# Shaping a nanobody against ClpS

ClpS is a bacterial adapter protein that delivers substrates to the ATP-dependent Clp protease. The site considered here is mostly helical, mixing hydrophobic side chains with charged and polar ones, and includes a tyrosine in a loop.

The target sequence is: MSEWQQDPQHDFESHVEEDLQEPPMYKVLLHNDDYTTMDFVVEILQRVFNKSHSEAVRIMLNVHHNGIGVCGIYPAEVAETKVAMVHHLARQNGYPLRCSMEEA

The starting nanobody is: QVQLQESGGGLVQPGGSLRLSCTASESISSFFLMGWYRQISGKERELVARIFSGSGTTDYSDSVKGRFTITRDNTKNTVYLQMNSLKRGDTAVYYCNALKISGPEVEDIWGQGTQVTVSS

The two are predicted to dock like this:
């Protein structure tokens, strides 16, 4: 009776399936600053993150009021691309808007 | 490669009006934004006006607010700058600008410029 409870390696295939089902995902975050306009943030959210207008406004308000807003959750390579795109667009328009990523 | 063609520059008296046009070689509805910059002789290029493609929101430098209007016509792939109440200080080369997102890349596209001269 207790032998079944003390044999954690009885099912090796369960370990393999769990590894295959859990790829790392990353949140992409926008950070508030005093210089980037709200309209620019909404445009970023619509064009880079494919948000609807209403969802983009909601996220922009989170950034403005809470200092940070989640733009989406992506695999590492996509998240890195989104961060780079935001920084490129912001700097070309003279904004210090900061974008980051963290494991979800 | 996207190309921008400006037109409508020229000589005008103070208080006069001009309309600049910028036509893109492809659909402008997919751009991030389009806008106008100017370079006054001896100064750095500065923003005049821009329009965001998604929202249609416009932004103007303080020196032109109330006098200049940016608009777009997606069917003609053209952005316009209506310049009213022109002053001698508006004399500059005016450049059309666009930002385009192409997959993972951002393209910063400039026209060749059109001269606007405000002189009596």
């Amino acid at each position: 009776m207790s032998e079944w409870q003390q044999d954690p390696q009885h099912d090796f295939e369960s370990h393999v399936e769990e590894d295959l089902q859990e790829p790392p995902m990353y949140k992409v975050l926008l950070h508030n600053d005093d210089y980037t306009t709200m309209d620019f943030v909404v445009e970023i959210l619509q064009r880079v993150f494919n948000k609807s207008h209403s969802e983009a406004v909601r996220i922009m308000l989170n950034v403005h009021h809470n200092g940070i807003g989640v733009c989406g959750i992506y695999p590492a390579e996509v998240a890195e691309t989104k961060v780079a795109m935001v920084h490129h667009l912001a700097r070309q328009n003279g904004y210090p808007l900061r974008c980051s990523m963290e494991e979800a | 490669q996207v190309q921008l063609q400006e037109s409508g520059g020229g000589l005008v008296q103070p208080g006069g009006s001009l309309r600049l046009s910028c036509t893109a070689s492809e659909s402008i509805s997919s751009f991030f934004l389009m806008g106008w910059y100017r370079q006054i002789s001896g100064k750095e290029r500065e923003l005049v006006a821009r329009i965001f493609s998604g929202s249609g929101t416009t932004d103007y430098s303080d020196s032109v607010k109330g006098r200049f209007t940016i608009t777009r016509d997606n069917t003609k792939n053209t952005v316009y700058l209506q310049m009213n109440s022109l002053k001698r200080g508006d004399t500059a080369v005016y450049y059309c600008n666009a930002l385009k997102i192409s997959g993972p890349e951002v393209e910063d596209i400039w026209g060749q410029g059109t001269q606007v001269t405000v002189s009596s």

All structures and outcomes here are computed predictions, plausible but untested by experiment.

Residues are numbered sequentially along each chain, without an antibody numbering scheme. Every substitution is in the binder, whose binding loops are CDR1, CDR2 and CDR3. Each variant is made from, and compared with, the best design so far, called the incumbent.

## CDR2 and its flanking loops

Binder Leu33 in CDR1 grazes target Asn93, while Phe52 in CDR2 rests against target Phe40 and Glu43. Would a variant with Leu33His and Phe52Lys outcompete the starting design?

No, it is predicted to lose, and no reliable bound arrangement emerges. Placing a charged lysine beside target Phe40 may be costly, but the histidine could also be responsible.

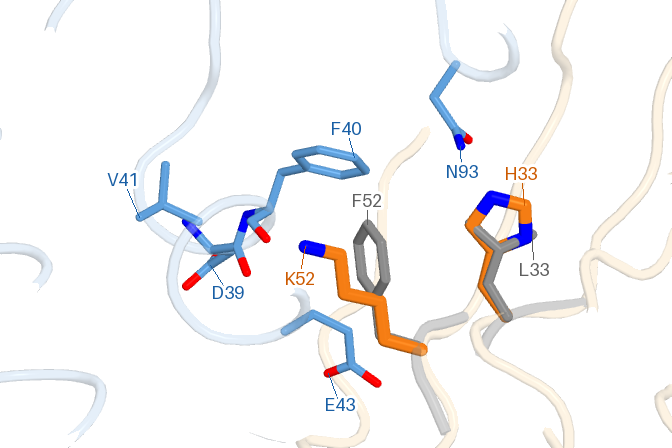
Phe52Lys and Leu33His are overlaid on the earlier pose, with old side chains gray, new ones orange, and target residues including Phe40, Glu43 and Asn93 blue. These views use one predicted model apiece and draw its polar contacts as dashes; the text goes by what most predictions agree on, which may be fewer bonds.

Binder Thr57 in CDR2 lies against target Asp39, and Asp108 in CDR3 only brushes target Gln92. Could Thr57Ser with Asp108Val be a favourable change?

Yes, the prediction is favourable, and both substitutions enter the new incumbent. Ser57 keeps the contact with target Asp39 and adds a hydrogen bond to it, while Val108 settles against target Gln92. Serine may orient its hydroxyl more freely, and valine may pack more readily than a hydrated carboxylate. Either could supply the gain.

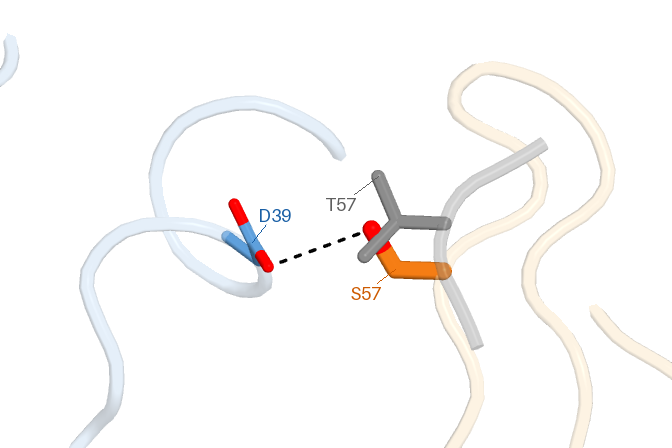
Thr57Ser is shown beside target Asp39.

## The hydrophobic centre and its polar border

Binder Phe32 in CDR1 nestles among target Phe40, Glu43, Ile44, Arg47 and Leu89, and binder Val108 meets target Gln92. Do Phe32Gln and Val108Tyr damage binding?

They do; predicted binding suffers greatly, and the variant cannot be placed with confidence. Glutamine probably fills that largely hydrophobic patch poorly, although the bulky tyrosine may contribute.

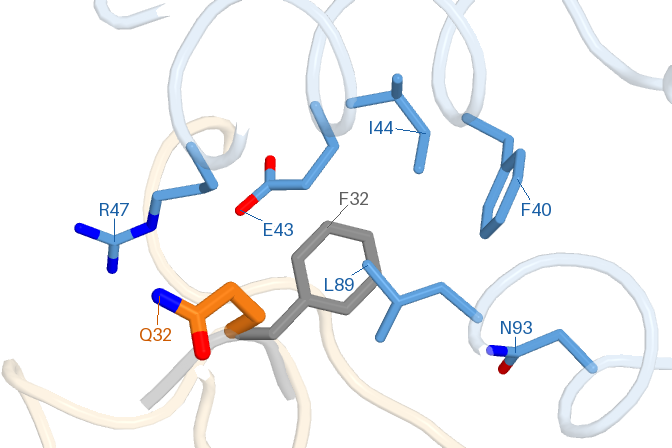
Phe32Gln is overlaid on the earlier pose among target Phe40, Glu43, Ile44, Arg47 and Leu89.

Binder Arg50 in CDR2 hydrogen-bonds to target Tyr95 and to both the side chain and backbone of target Asn93. Pro104 in CDR3 skims target Thr81 and Met85. Is Arg50Leu with Pro104Met an upgrade?

No, it is a large predicted downgrade, with no dependable pose. Leucine's side chain cannot donate hydrogen bonds, which is a likely cause, though the methionine's effect is not separated.

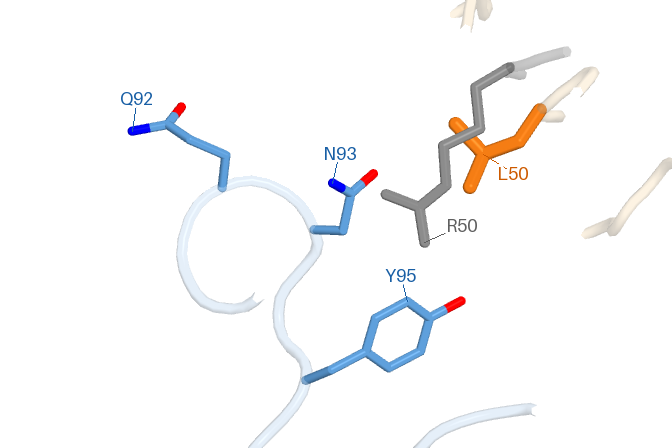
Arg50Leu is shown with target Gln92, Asn93 and Tyr95.

Return to binder Phe32, whose ring reaches from target Phe40 and Ile44 across to Leu89. With Phe32His alone, does the nanobody hold on as well as before?

No, it is expected to hold on far less well, and its placement becomes uncertain. This time the loss belongs to one position. Histidine is aromatic but smaller and more polar, so the patch seems to need hydrophobic bulk more than simply a ring.

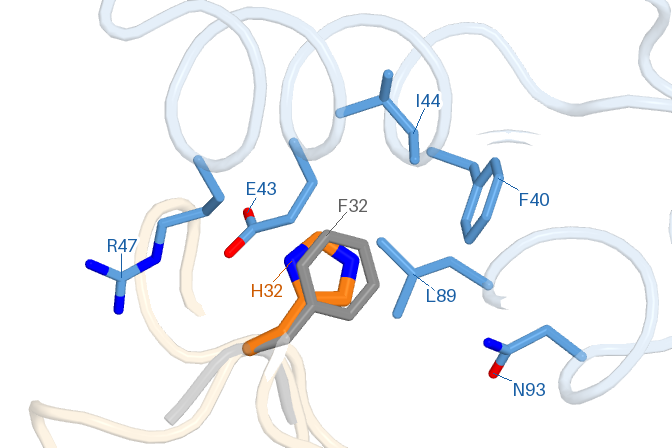
Phe32His is overlaid on the earlier pose among target Phe40, Ile44, Arg47 and Leu89.

## Around target Glu43 and Arg47

The backbone of binder Gly54 in CDR2 hydrogen-bonds to target Glu43. If you were considering ordering Gly54Pro, should you expect better or worse binding?

Much worse; predicted binding drops, leaving no trustworthy pose. Proline lacks a backbone amide hydrogen to offer a carboxylate, and its ring may also distort the turn.

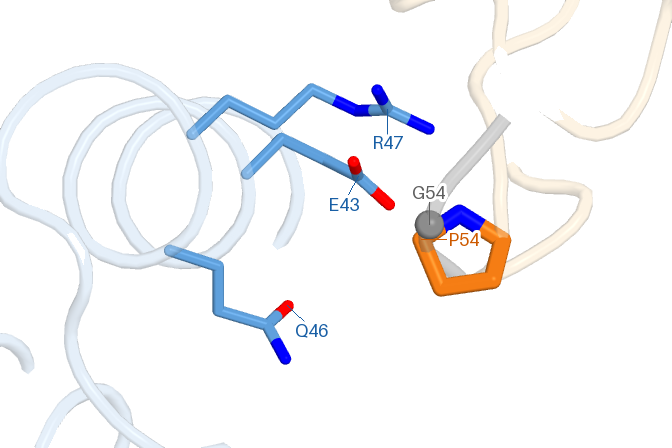
Gly54Pro is shown near target Glu43, Gln46 and Arg47.

Binder Phe31 in CDR1 makes a backbone hydrogen bond to target Arg47, and Ser53 in CDR2 lightly touches target Glu43 and Arg47. Would Phe31Met with Ser53Gly outcompete the incumbent?

Plausibly not; they are predicted to be evenly matched, and the incumbent stays. Both new residues only graze target Glu43 and Arg47. Binder Ser55 loses its backbone bond to target Glu43, while binder Arg50 and Phe52 gain packing against target Tyr95 and Asp39, respectively. These shifts may cancel.

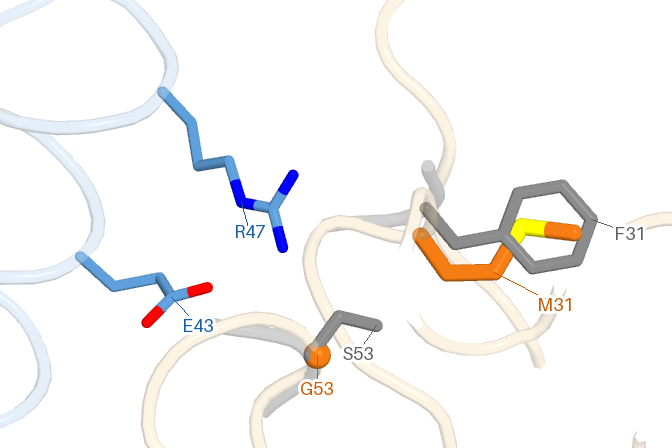
Phe31Met and Ser53Gly are shown with target Glu43 and Arg47.

Take the same binder pair, Phe31 bonded to target Arg47 and Ser53 just reaching target Glu43 and Arg47. Would you call Phe31Leu with Ser53Asn favourable?

No, the prediction is strongly unfavourable, with no clear pose to inspect. Asparagine may crowd a turn where serine and glycine fit, or branched leucine may sit less comfortably than flexible methionine.

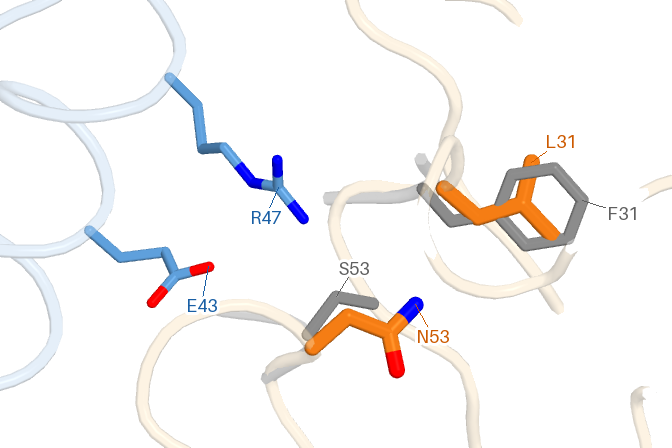
Ser53Asn and Phe31Leu are overlaid on the earlier pose beside target Glu43 and Arg47.

## The CDR3 and CDR2 faces

Binder Val106 in CDR3 leans on target Met85, His88 and Leu89, while binder Leu33 just reaches target Asn93. Do Leu33Ile and Val106Ile damage binding?

They don't; modelled binding is stable, but neither is carried forward. Both isoleucines keep their predecessors' contacts. Binder Arg50 and Phe52 gain packing against target Tyr95 and Asp39, while binder Ile101 loses its packing against target Arg47. These positions apparently tolerate modest aliphatic changes.

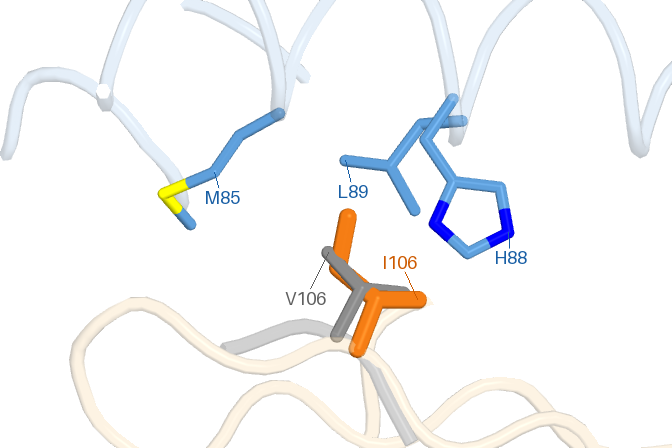
Val106Ile is shown against target Met85, His88 and Leu89.

Binder Ile101 in CDR3 rests against target Arg47 and Met85, and the backbone of binder Phe31 bonds to that same arginine. Is Phe31Trp with Ile101Ala an upgrade?

No, it is a steep computed downgrade, without a credible bound structure. Alanine probably leaves a gap where isoleucine packs, and tryptophan may be too large for its surroundings.

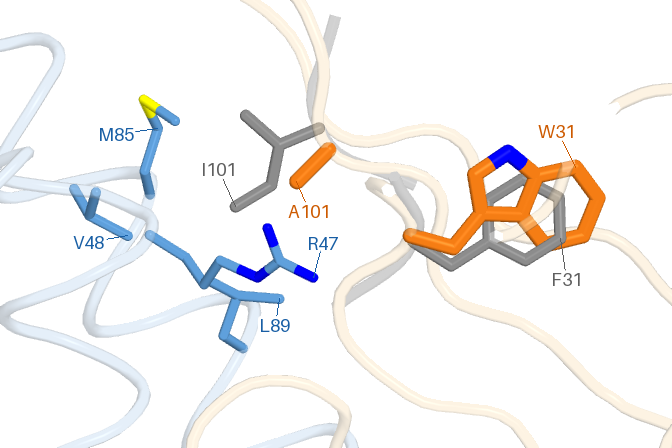
Ile101Ala and Phe31Trp are overlaid on the earlier pose near target Arg47, Val48, Met85 and Leu89.

Binder Gly54 bonds through its backbone to target Glu43, and Gly103 in CDR3 brushes target Met85. Does a variant with Gly54Asp and Gly103Ala hold on as well as before?

No, its predicted grip is far weaker and its pose unresolved. Aspartate could repel target Glu43. Alternatively, either loop may need glycine's backbone freedom, which at position 54 would also fit the proline result.

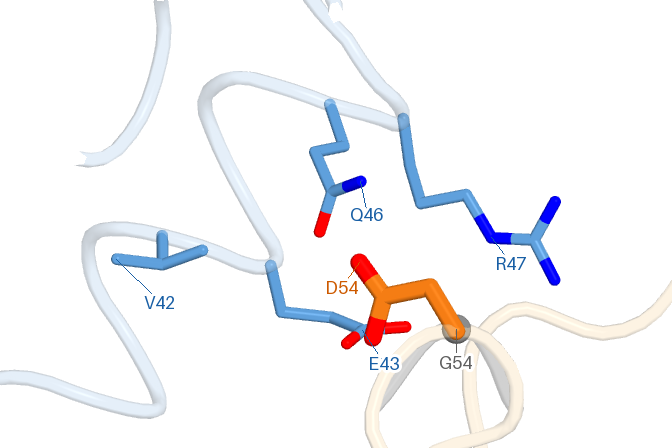
Gly54Asp is overlaid on the earlier pose near target Val42, Glu43, Gln46 and Arg47.

Binder Arg50 hydrogen-bonds to target Asn93 and Tyr95, while binder Ser53 skims target Glu43 and Arg47. Would ordering Arg50Phe with Ser53His get you a better or worse binder?

A much worse one, by prediction, with no convincing placement. Like leucine, phenylalanine cannot replace arginine's hydrogen bonds. However, position 53 is also enlarged again, so the cause remains ambiguous.

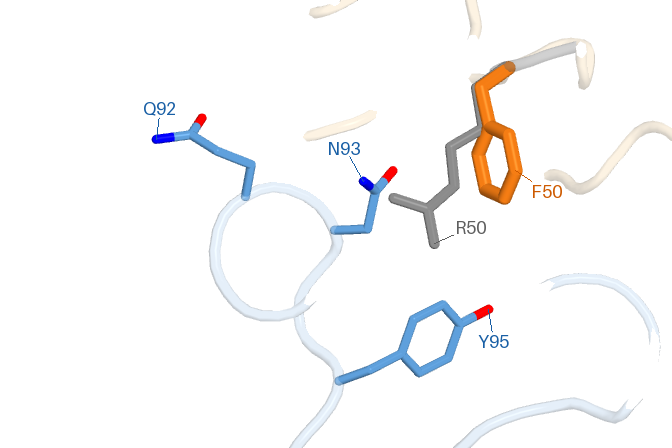
Arg50Phe is overlaid on the earlier pose beside target Gln92, Asn93 and Tyr95.

Binder Ser57 touches target Asp39 and hydrogen-bonds to it. Would Ser57Tyr outcompete the incumbent?

No, it is expected to lose, and its contacts cannot be assigned reliably. Tyrosine keeps a hydroxyl but carries it much farther out than serine or threonine does, probably overshooting the aspartate.

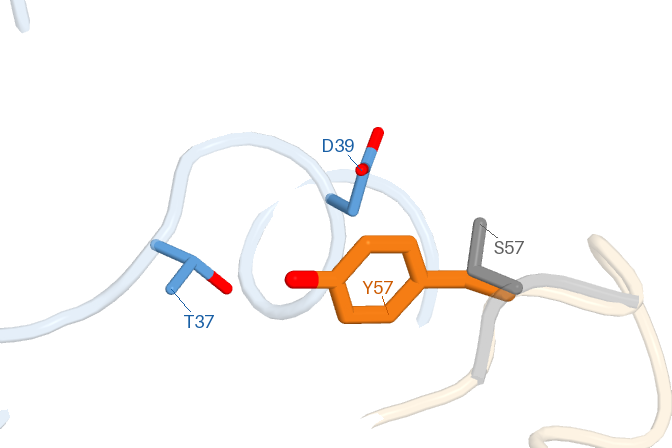
Ser57Tyr is shown near target Thr37 and Asp39.

## Along the target helix from Thr81 to Asn93

In the binder's CDR3, Leu99 lies against target Leu89, and Gly103 grazes target Met85. Is Leu99Ile with Gly103Asp a favourable change?

No, it is computed to be highly unfavourable, and no settled pose results. Isoleucine branches nearer the backbone and may disturb packing, while aspartate brings charge toward a methionine. Both variants replacing binder Gly103 fare badly, though neither isolates it.

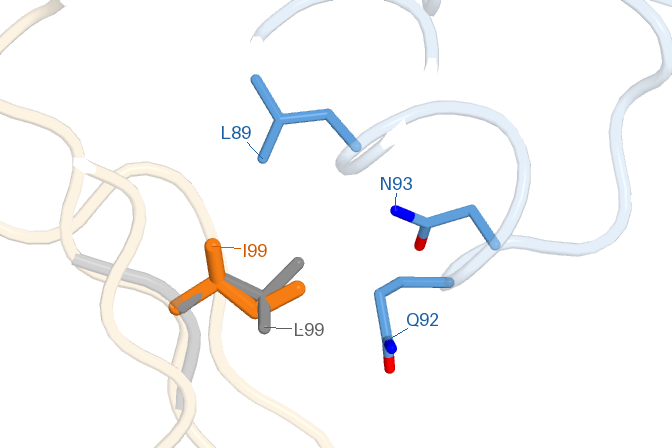
Leu99Ile is overlaid on the earlier pose near target Leu89, Gln92 and Asn93.

Binder Leu33 has only marginal contact with target Asn93, as does binder Pro104 with target Thr81 and Met85. Do Leu33Asn and Pro104Asp damage binding?

They don't; predicted binding improves greatly, and this variant becomes the incumbent. Asn33 hydrogen-bonds to target Asn93, and Asp104 sits against target Thr81. Elsewhere, binder Asp59 gains a hydrogen bond to target Tyr95, and binder Leu99 and Ile101 gain packing against target Gln92 and Leu89, respectively. Binder Ser29 loses its backbone bond to target Arg47.

An amide offers a polar partner that leucine and isoleucine cannot, and removing proline may let CDR3 settle closer. The credit cannot be divided between them.

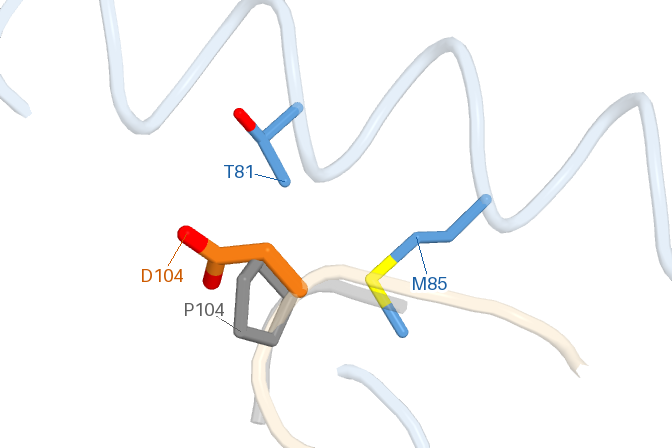
Pro104Asp is shown with target Thr81 and Met85.

Binder Val108 rests against target Gln92. Is Val108Asp, which restores the starting residue, an upgrade?

No, it is a large predicted downgrade, even though Asp108 still meets target Gln92 and adds a hydrogen bond to target His88. The contacts do not explain this. Stripping water from the carboxylate may cost more than the bond repays, which would also suggest that valine contributes to the earlier gain alongside Thr57Ser.

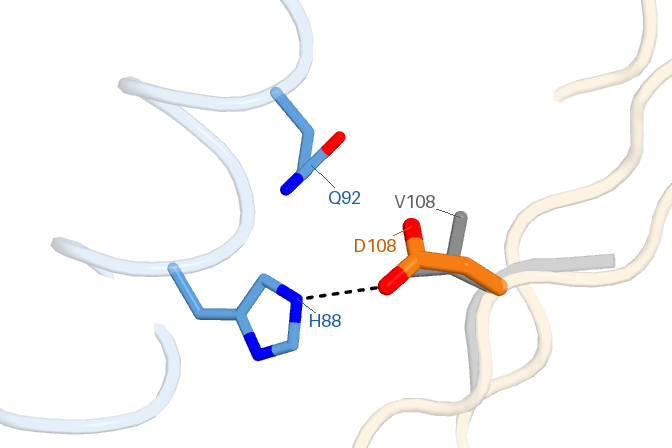
Val108Asp is shown beside target His88 and Gln92.

## Beside target Phe40

Binder Phe52 lays its ring against target Phe40 and Glu43. Does Phe52Leu hold on as well as the incumbent?

Yes, and it is predicted to hold even better, so leucine is kept. Leu52 retains both contacts and also reaches target Asp39. Binder Ser29 regains its backbone bond to target Arg47 as binder Ser30 loses one, and binder Ser53 and Ser55 each give up a hydrogen bond to target Glu43. A smaller hydrophobic side chain may fit more snugly here, without the charge that lysine brings.

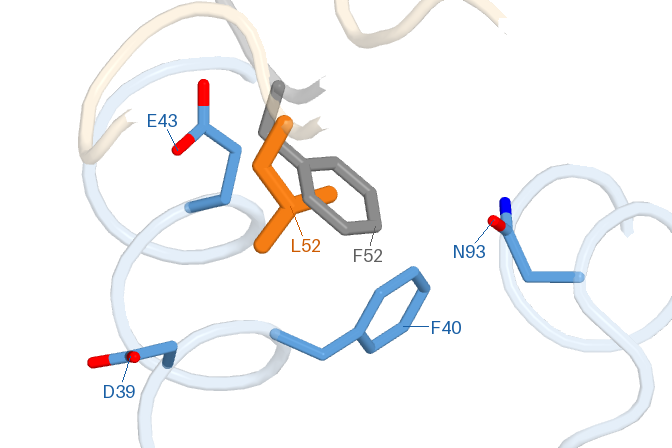
Phe52Leu is shown with target Asp39, Phe40, Glu43 and Asn93.

## The whole interface

The best design carries Leu33Asn, Phe52Leu, Thr57Ser, Pro104Asp and Asp108Val. It is predicted to bind far better than the start, with a confidently modelled interface.

Its sequence is: QVQLQESGGGLVQPGGSLRLSCTASESISSFFNMGWYRQISGKERELVARILSGSGSTDYSDSVKGRFTITRDNTKNTVYLQMNSLKRGDTAVYYCNALKISGDEVEVIWGQGTQVTVSS

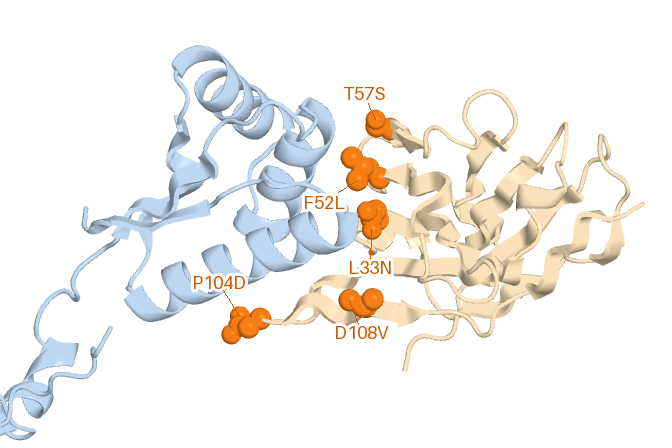
The final complex shows the target in pale blue and the binder in pale orange, with side chains that differ from the start as orange spheres.

The predictions favour a hydrophobic centre, with binder Phe32 against target Phe40, Ile44 and Leu89, and leucine at binder position 52. In CDR3, aliphatic Leu99, Ile101, Val106 and Val108 cover the target helix from Met85 to Gln92, and isoleucine appears acceptable at 106.

Around that centre, they favour polar groups of suitable reach: binder Ser57 for target Asp39, binder Arg50 for target Asn93 and Tyr95, and binder Asn33 and Asp104, introduced together, for target Asn93 and Thr81. The binder's framework Tyr37 bonds to the backbone of target Gln92, while the CDR1 and CDR2 backbones engage target Arg47 and Glu43.

The clearest things to avoid in the binder are histidine at 32, proline at 54, tyrosine at 57 and aspartate at 108. Paired substitutions also caution, less directly, against making position 50 hydrophobic, charging 52, enlarging 53, shortening 101, or replacing the glycines at 54 and 103.